Side-chain preferences of a nanobody designed against a SUKH-4 immunity protein

The target is a SUKH-4 immunity protein from an actinomycete toxin-antitoxin system, or possibly one domain of it. The site combines a hydrophobic helical surface with surrounding loops and several charged side chains.

Target sequence: MPTREQYLELWGEDNTVVPPLAEWRSSFSAPSSAWPEVDLLPLDMSVAFTAYLDGEYELFDQFEVRYEEEGDSQVFVILGKQPGTATNFFALDPDTGIVHLMDPEAVTLEQVNASYAVFMEFLYRFAQFVEADDGEETRPARAEVLEQELRVLDPTAFADREHYWPMLMMLLKGEL

Starting nanobody (VHH): EVQLVESGGGLVQAGGSLRLSCVASGIIDGLFFMAWYRQPPGNERDWVATILGKITNHADSVKGRFTVSRDNAKNTLYLQMNSLEPEDTATYYCWDFGRRIWGQGTLVTVSS

Predicted starting complex, target first:
Amino acid sequence: MPTREQYLELWGEDNTVVPPLAEWRSSFSAPSSAWPEVDLLPLDMSVAFTAYLDGEYELFDQFEVRYEEEGDSQVFVILGKQPGTATNFFALDPDTGIVHLMDPEAVTLEQVNASYAVFMEFLYRFAQFVEADDGEETRPARAEVLEQELRVLDPTAFADREHYWPMLMMLLKGEL
Amino acid sequence: EVQLVESGGGLVQAGGSLRLSCVASGIIDGLFFMAWYRQPPGNERDWVATILGKITNHADSVKGRFTVSRDNAKNTLYLQMNSLEPEDTATYYCWDFGRRIWGQGTLVTVSS
């Protein structure tokens, strides 16, 4: 796991926000392994993630999604969104710690990472990869290495090849 | 809500150049994860080039000849096509990965 100093060096202090991790640890049912030791979230990772939201949605707000099947509902916490979309949110499930990509208007849901902690590590490693990018000649080979590392960290992120991380890795490997 | 409209296609001789544009309209917070695809007559749609933030990729068949770029002030995606070959004849489409929408396409015909 990266240190707080490594996060600040990569992101810059002005490009980070402090989530209410202490509150989440004490009030959410998610296992303790879901939480990272470092309390930083990047505001803008221009290629993969942004914490900048529209005015009617606020970072770390909770919202409810109702499922048609059996009338169940679920509460999520907004972490950020997929850049270039209005409402395709990265959403934390407070009961499990799982991070999803979710559009409440289209009522779509896909798993991104098994926990908030591993989502943070994916963001960090992806940002390092982007910062070290040399262009198209070396990117596919470097992306193969990164993908193998990410699969070890969270194999569930790769269970469906049309999900978020697999699609980004296909791009970096020159397959998109 | 958001629409993508390609333009800039036409008839050009082999060795020539064209610049395609894909303009996004509607409520938009930027062009971010975008691609160009092309469909040659009677064939399947093929990937041409992708842009994700500062990262660009080009299909091997167009590397060194085509360049994808973006101007977010104009909500416009570009494809600069140089050294055109008859095999580049196709309808060119832009695709937005985040919004999952296609443009309607612009026809490029390269004559020998």

However reasonable they look, the structures and binding effects here are computed, not measured. Numbering runs sequentially along each chain and follows no antibody scheme.

In the starting binder, F33 of CDR1 and F97 of CDR3 lie against the target helix carrying M167, L168 and L171. Binder D29 pairs with target K81, while CDR2 meets target E136 and R139. Each design is made from the best one so far, called the parent.

The first design, I55L in CDR2, ranks better than the starting nanobody. Isoleucine rests against target R139, whereas leucine reaches both R139 and D133. Moving the branch one carbon away from the backbone probably improves the fit against their nonpolar portions. Other contacts shift too: binder L52 gains target L168, binder K63 forms a salt bridge with E136, and binder F33 trades L171 for V47. This becomes the parent.

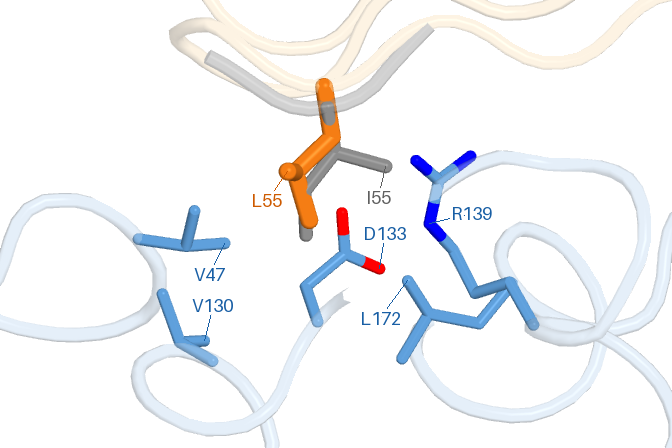
I55L beside target D133 and R139, with the old side chain in gray, the new one in orange and target residues in blue. Dashes in these pictures mark polar contacts in a single prediction; the description keeps to bonds found in a majority of the models.

With L52S+N57L, both in CDR2, predicted affinity decreases sharply. In the parent, L52 nestles against target L168, L171 and L172, and N57 hydrogen-bonds to R139 and the backbone of L171 and L172. The variant has no reliable pose to inspect. Serine would give up hydrophobic contact and a leucine side chain cannot make those hydrogen bonds, so either could contribute. Neither is kept.

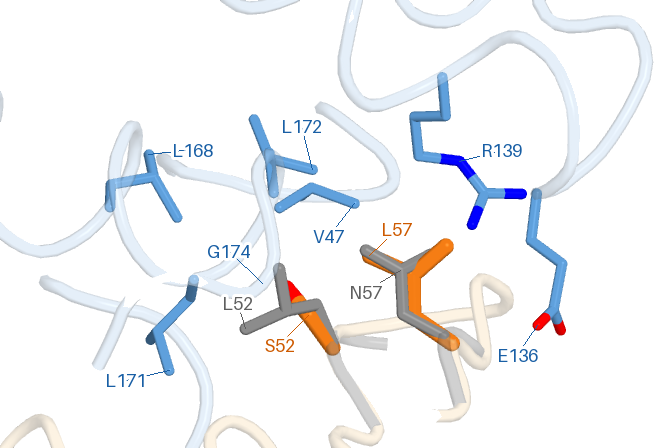
L52S+N57L laid onto the parent's pose, near target R139, L168, L171 and L172.

F32V+N57D+H58Y+R100K ranks far worse and is dropped. It disturbs all three CDRs: F32 against target P83 and G84, N57 at R139, H58 bonded to E136, and R100 paired with E110. The binder cannot be placed with confidence, and the loss cannot be assigned to any one substitution.

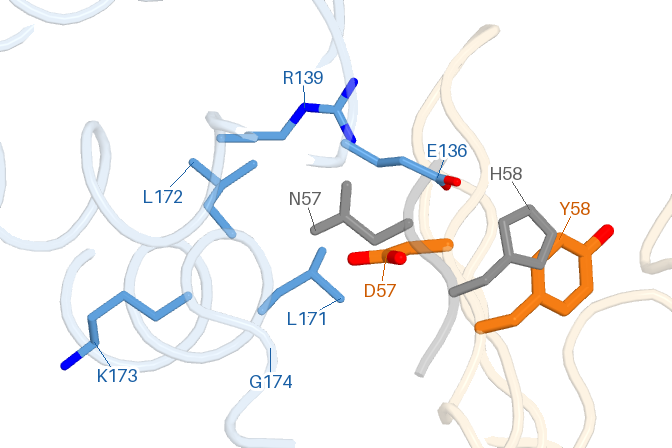
The N57D and H58Y substitutions near target E136, R139 and L171.

N57D alone gives a poorer predicted binder. Aspartate gains a salt bridge with target R139 but loses asparagine's hydrogen bonds to the L171 and L172 backbone. It also puts a negative charge close to target E136, whose salt bridge with binder K63 disappears. Repulsion plausibly outweighs the new attraction, a reason to check all the neighbours before adding a charge. Asparagine stays.

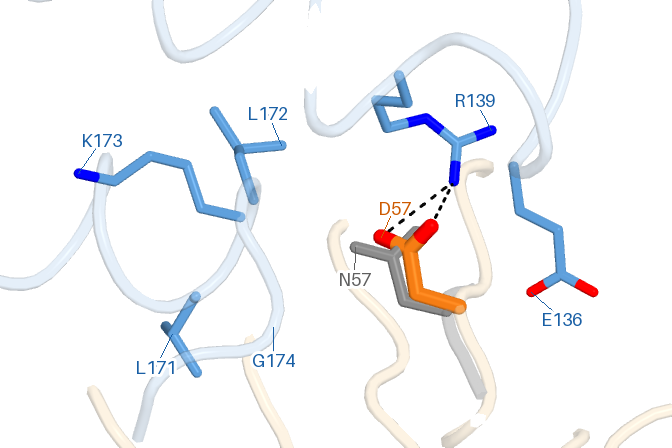
N57D with target E136, R139, L171 and L172.

The modelled interaction gets stronger with F97W+R99N in CDR3. Tryptophan touches the same target residues as phenylalanine (Y164, M167, L168 and L171), and its larger ring may cover them more fully. Asparagine preserves the hydrogen bond to the target G84 backbone and adds contact with T85. A few contacts go, including binder W95 against L171. Which substitution helps is unresolved, and both enter the parent.

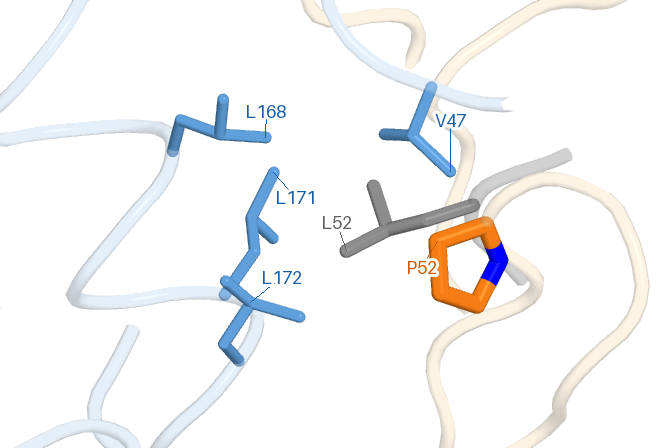
L52P laid onto the earlier design's pose.



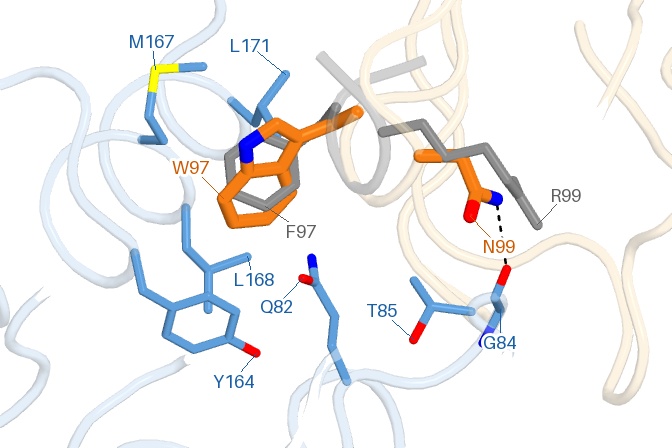
F97W+R99N with target G84, T85, Y164, M167, L168 and L171.

N57S leaves predicted affinity about the same. Serine still hydrogen-bonds to target R139 but no longer to the L171 and L172 backbone. Those backbone bonds therefore seem dispensable, which supports charge as the explanation for N57D. The parent keeps N57.

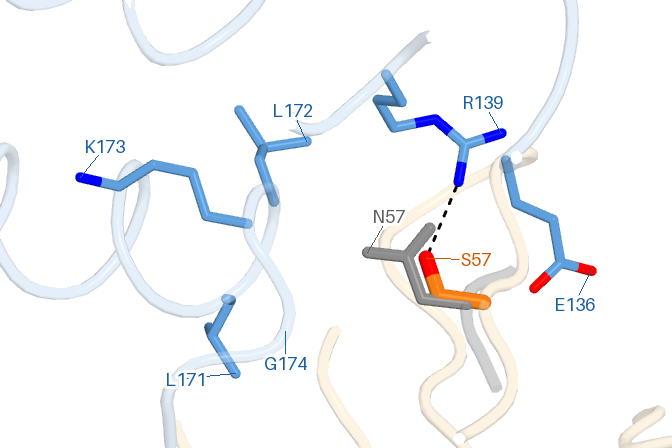
N57S beside target R139, L171 and L172.

I28S in CDR1 ranks about level with the parent. Isoleucine leans on target D54 and A86, while serine hydrogen-bonds to D54. It looks like an even trade of packing for a polar contact, and the parent is unchanged.

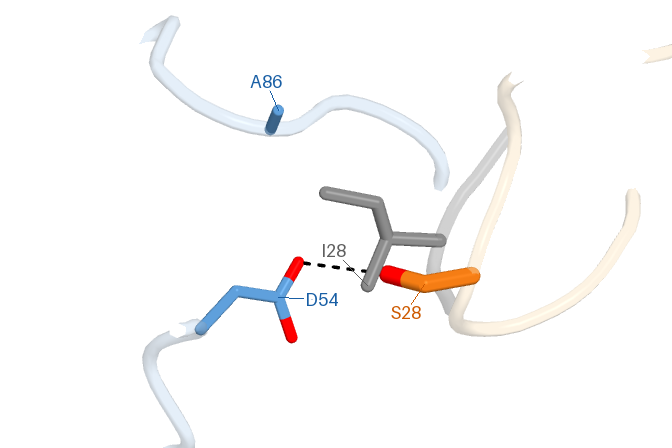
I28S with target D54 and A86.

D29S+L52G+L55R+G98Y comes out far behind in the prediction. The binder adopts a different pose, losing D29's salt bridge to target K81 and L52's hold on the helical leucines, while R55 moves to target E131. Y98 makes extensive new contacts, including target W11, L123 and F126, but these apparently cannot replace the original interface. The design is discarded.

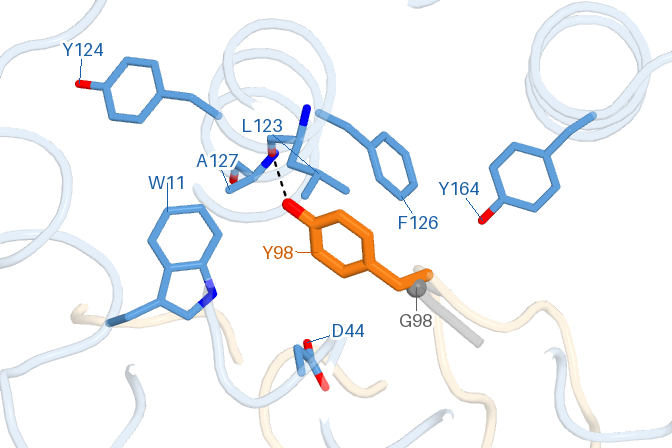
G98Y with the old binder laid onto the new pose, near target W11, L123, F126 and A127.

D29F+F33L+G53F+N57K is a much poorer predicted binder, with no dependable pose. Judging from the parent, it removes the charge facing target K81, shrinks a side chain lying on V47, Q82 and P83, adds bulk beside S46 and V47, and puts a positive charge near R139. Any of these could hurt, and none is retained.

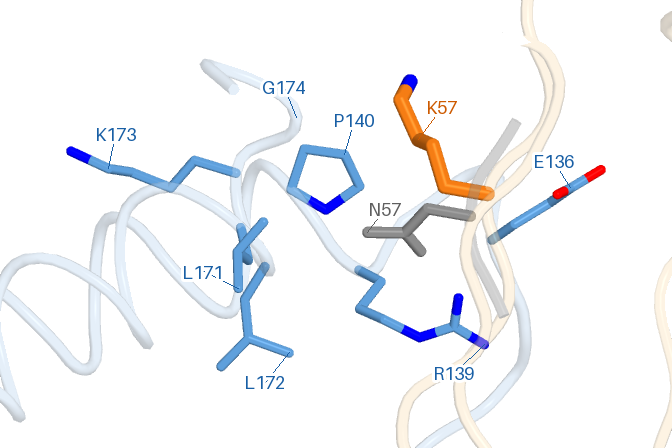
The N57K substitution near target E136, R139 and L172.

Predicted affinity decreases steeply with L55D+R100I. Parent L55 lies against target D133 and R139, and R100 forms a salt bridge with target E110. Aspartate might be repelled by D133 and isoleucine cannot pair with E110, but without a trustworthy pose these remain guesses. The parent stands.

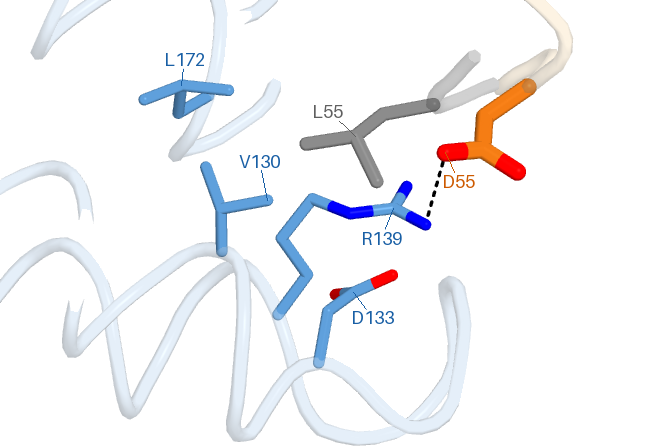
The L55D substitution among target V130, D133, R139 and L172.

I28S+F33W+T56G+R100S comes out ahead in the prediction, and all four substitutions are carried forward. Where F33 touches target V47, Q82 and P83, W33 spans V47, Q82, Y164, L168 and L171. It also hydrogen-bonds to the V47 backbone, something an indole NH can do and a phenyl ring cannot. Binder W97 meanwhile exchanges Y164 and L168 for L176. S28 bonds to target D54, G56 keeps the main-chain bond to R139, and S100 gives up the E110 salt bridge, which is evidently not essential. W33 shows the largest change in contacts, though its share of the gain is not isolated.

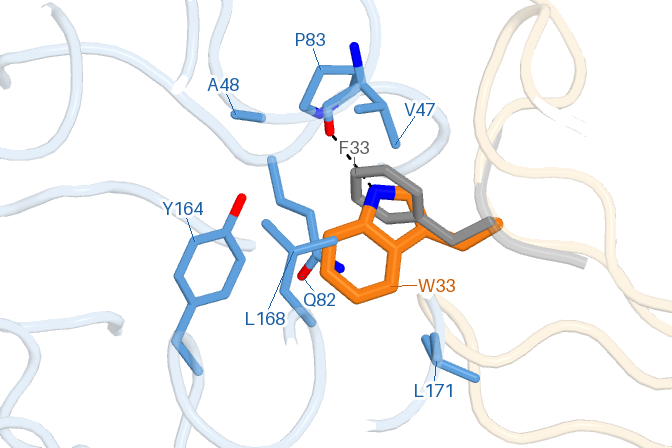
The F33W substitution among target V47, Q82, Y164, L168 and L171.

With D29N, the modelled interaction gets weaker. Asparagine has nearly the same shape as aspartate but no charge, so the salt bridge to target K81 becomes a hydrogen bond, and the bond to the G84 backbone is lost. A new hydrogen bond from binder S28 to K81 does not appear to compensate. The charge probably matters, and D29 stays.

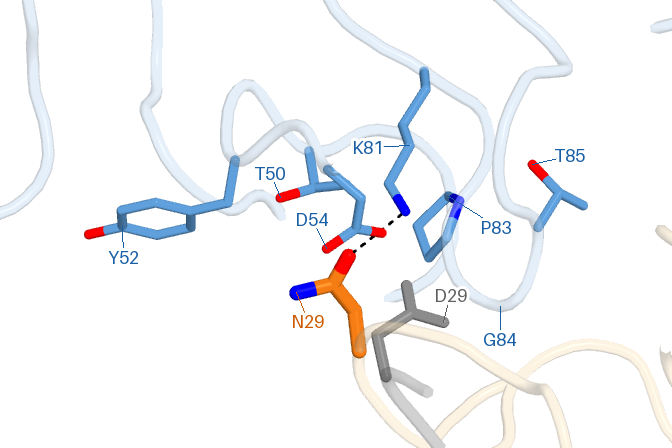
D29N near target K81, P83 and G84.

W33L ranks worse than the parent. Leucine touches only target L171, losing the V47 backbone bond and the rest of tryptophan's packing. Binder W97 returns to Y164 and L168 and leaves L176. This suggests that position 33 benefits from a ring large enough to join the target's loops to its helix, and tryptophan is kept.

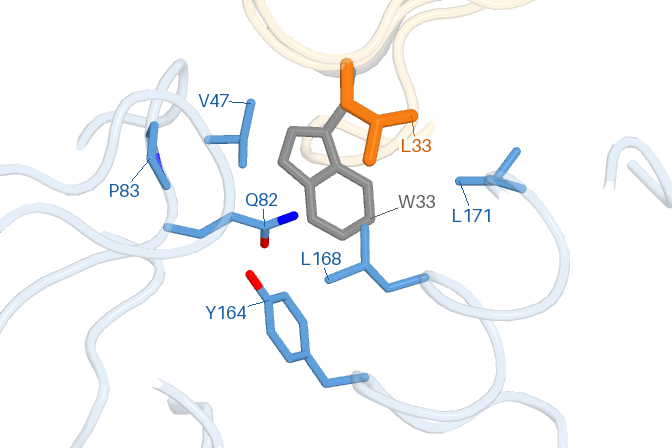
W33L with target V47, Q82, Y164, L168 and L171.

G53V+G98H falls far behind in the prediction and is dropped. Both new side chains find contacts, V53 with target S46 and V47, and H98 with Q82, P83 and T85. However, G98's main-chain bond to target N88 is gone, and binder W33 loses its V47 hydrogen bond and its contact with Y164. Added bulk at one or both glycines may push the binder out of its seat.

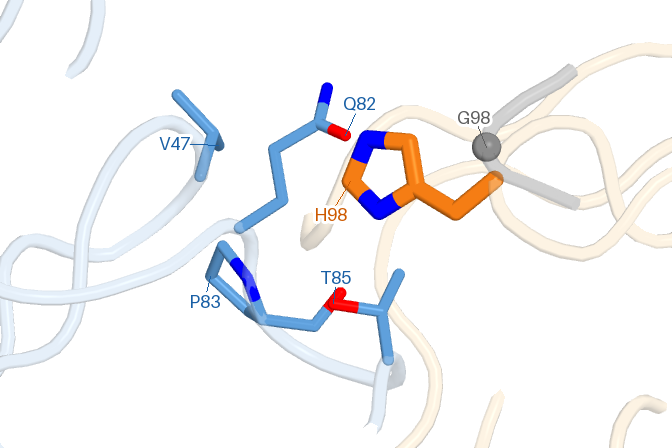
The G98H substitution beside target Q82, P83 and T85.

For D29Y+N57S, predicted affinity decreases. Tyrosine lies along target Y52, L53, D54 and K81 and bonds to the L53 backbone, but forfeits the salt bridge and the G84 bond. Since N57S is neutral in an earlier parent, D29Y is the likelier cause, although here serine also loses its hydrogen bond to target R139. Neither is adopted.

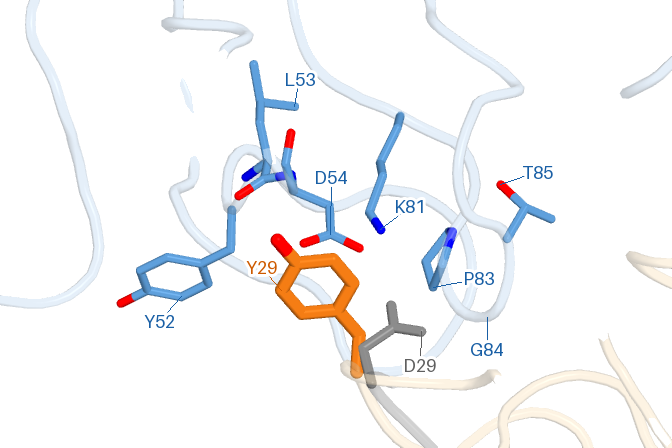
The D29Y substitution near target Y52, L53, D54 and K81.

The best design overall is I28S+F33W+I55L+T56G+F97W+R99N+R100S. It is a far better predicted binder than the start, and its interface is modelled with confidence.

Final sequence: EVQLVESGGGLVQAGGSLRLSCVASGISDGLFWMAWYRQPPGNERDWVATILGKLGNHADSVKGRFTVSRDNAKNTLYLQMNSLEPEDTATYYCWDWGNSIWGQGTLVTVSS

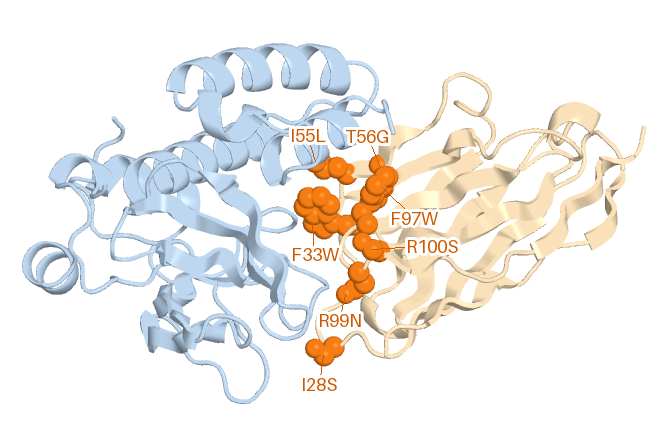
The final complex, with the target in pale blue, the binder in pale orange and side chains that differ from the start as orange spheres.

Against this target, the predictions favor a hydrophobic centre, with large aromatics at binder positions 33 and 97 and leucine at 52 covering target V47 and the helical surface from Y164 to L172. Framework W47 extends that coverage to target L176. Around the centre, they favor aspartate at 29 for target K81, leucine at 55 against D133 and R139, and a neutral hydrogen-bonding side chain at 57 for R139. Binder H58 and K63 engage target E136 and binder N99 bonds to G84, though none is tested alone. Positions 28, 56 and 100 can accept small residues.

The predictions argue against removing the charge at 29, placing an acid at 57 near target E136, or shrinking 33 to leucine. Designs that replace L52 or enlarge G53 or G98 also fare badly, although always with other substitutions present. Extra contacts are a poor guide when they come at the expense of the existing fit.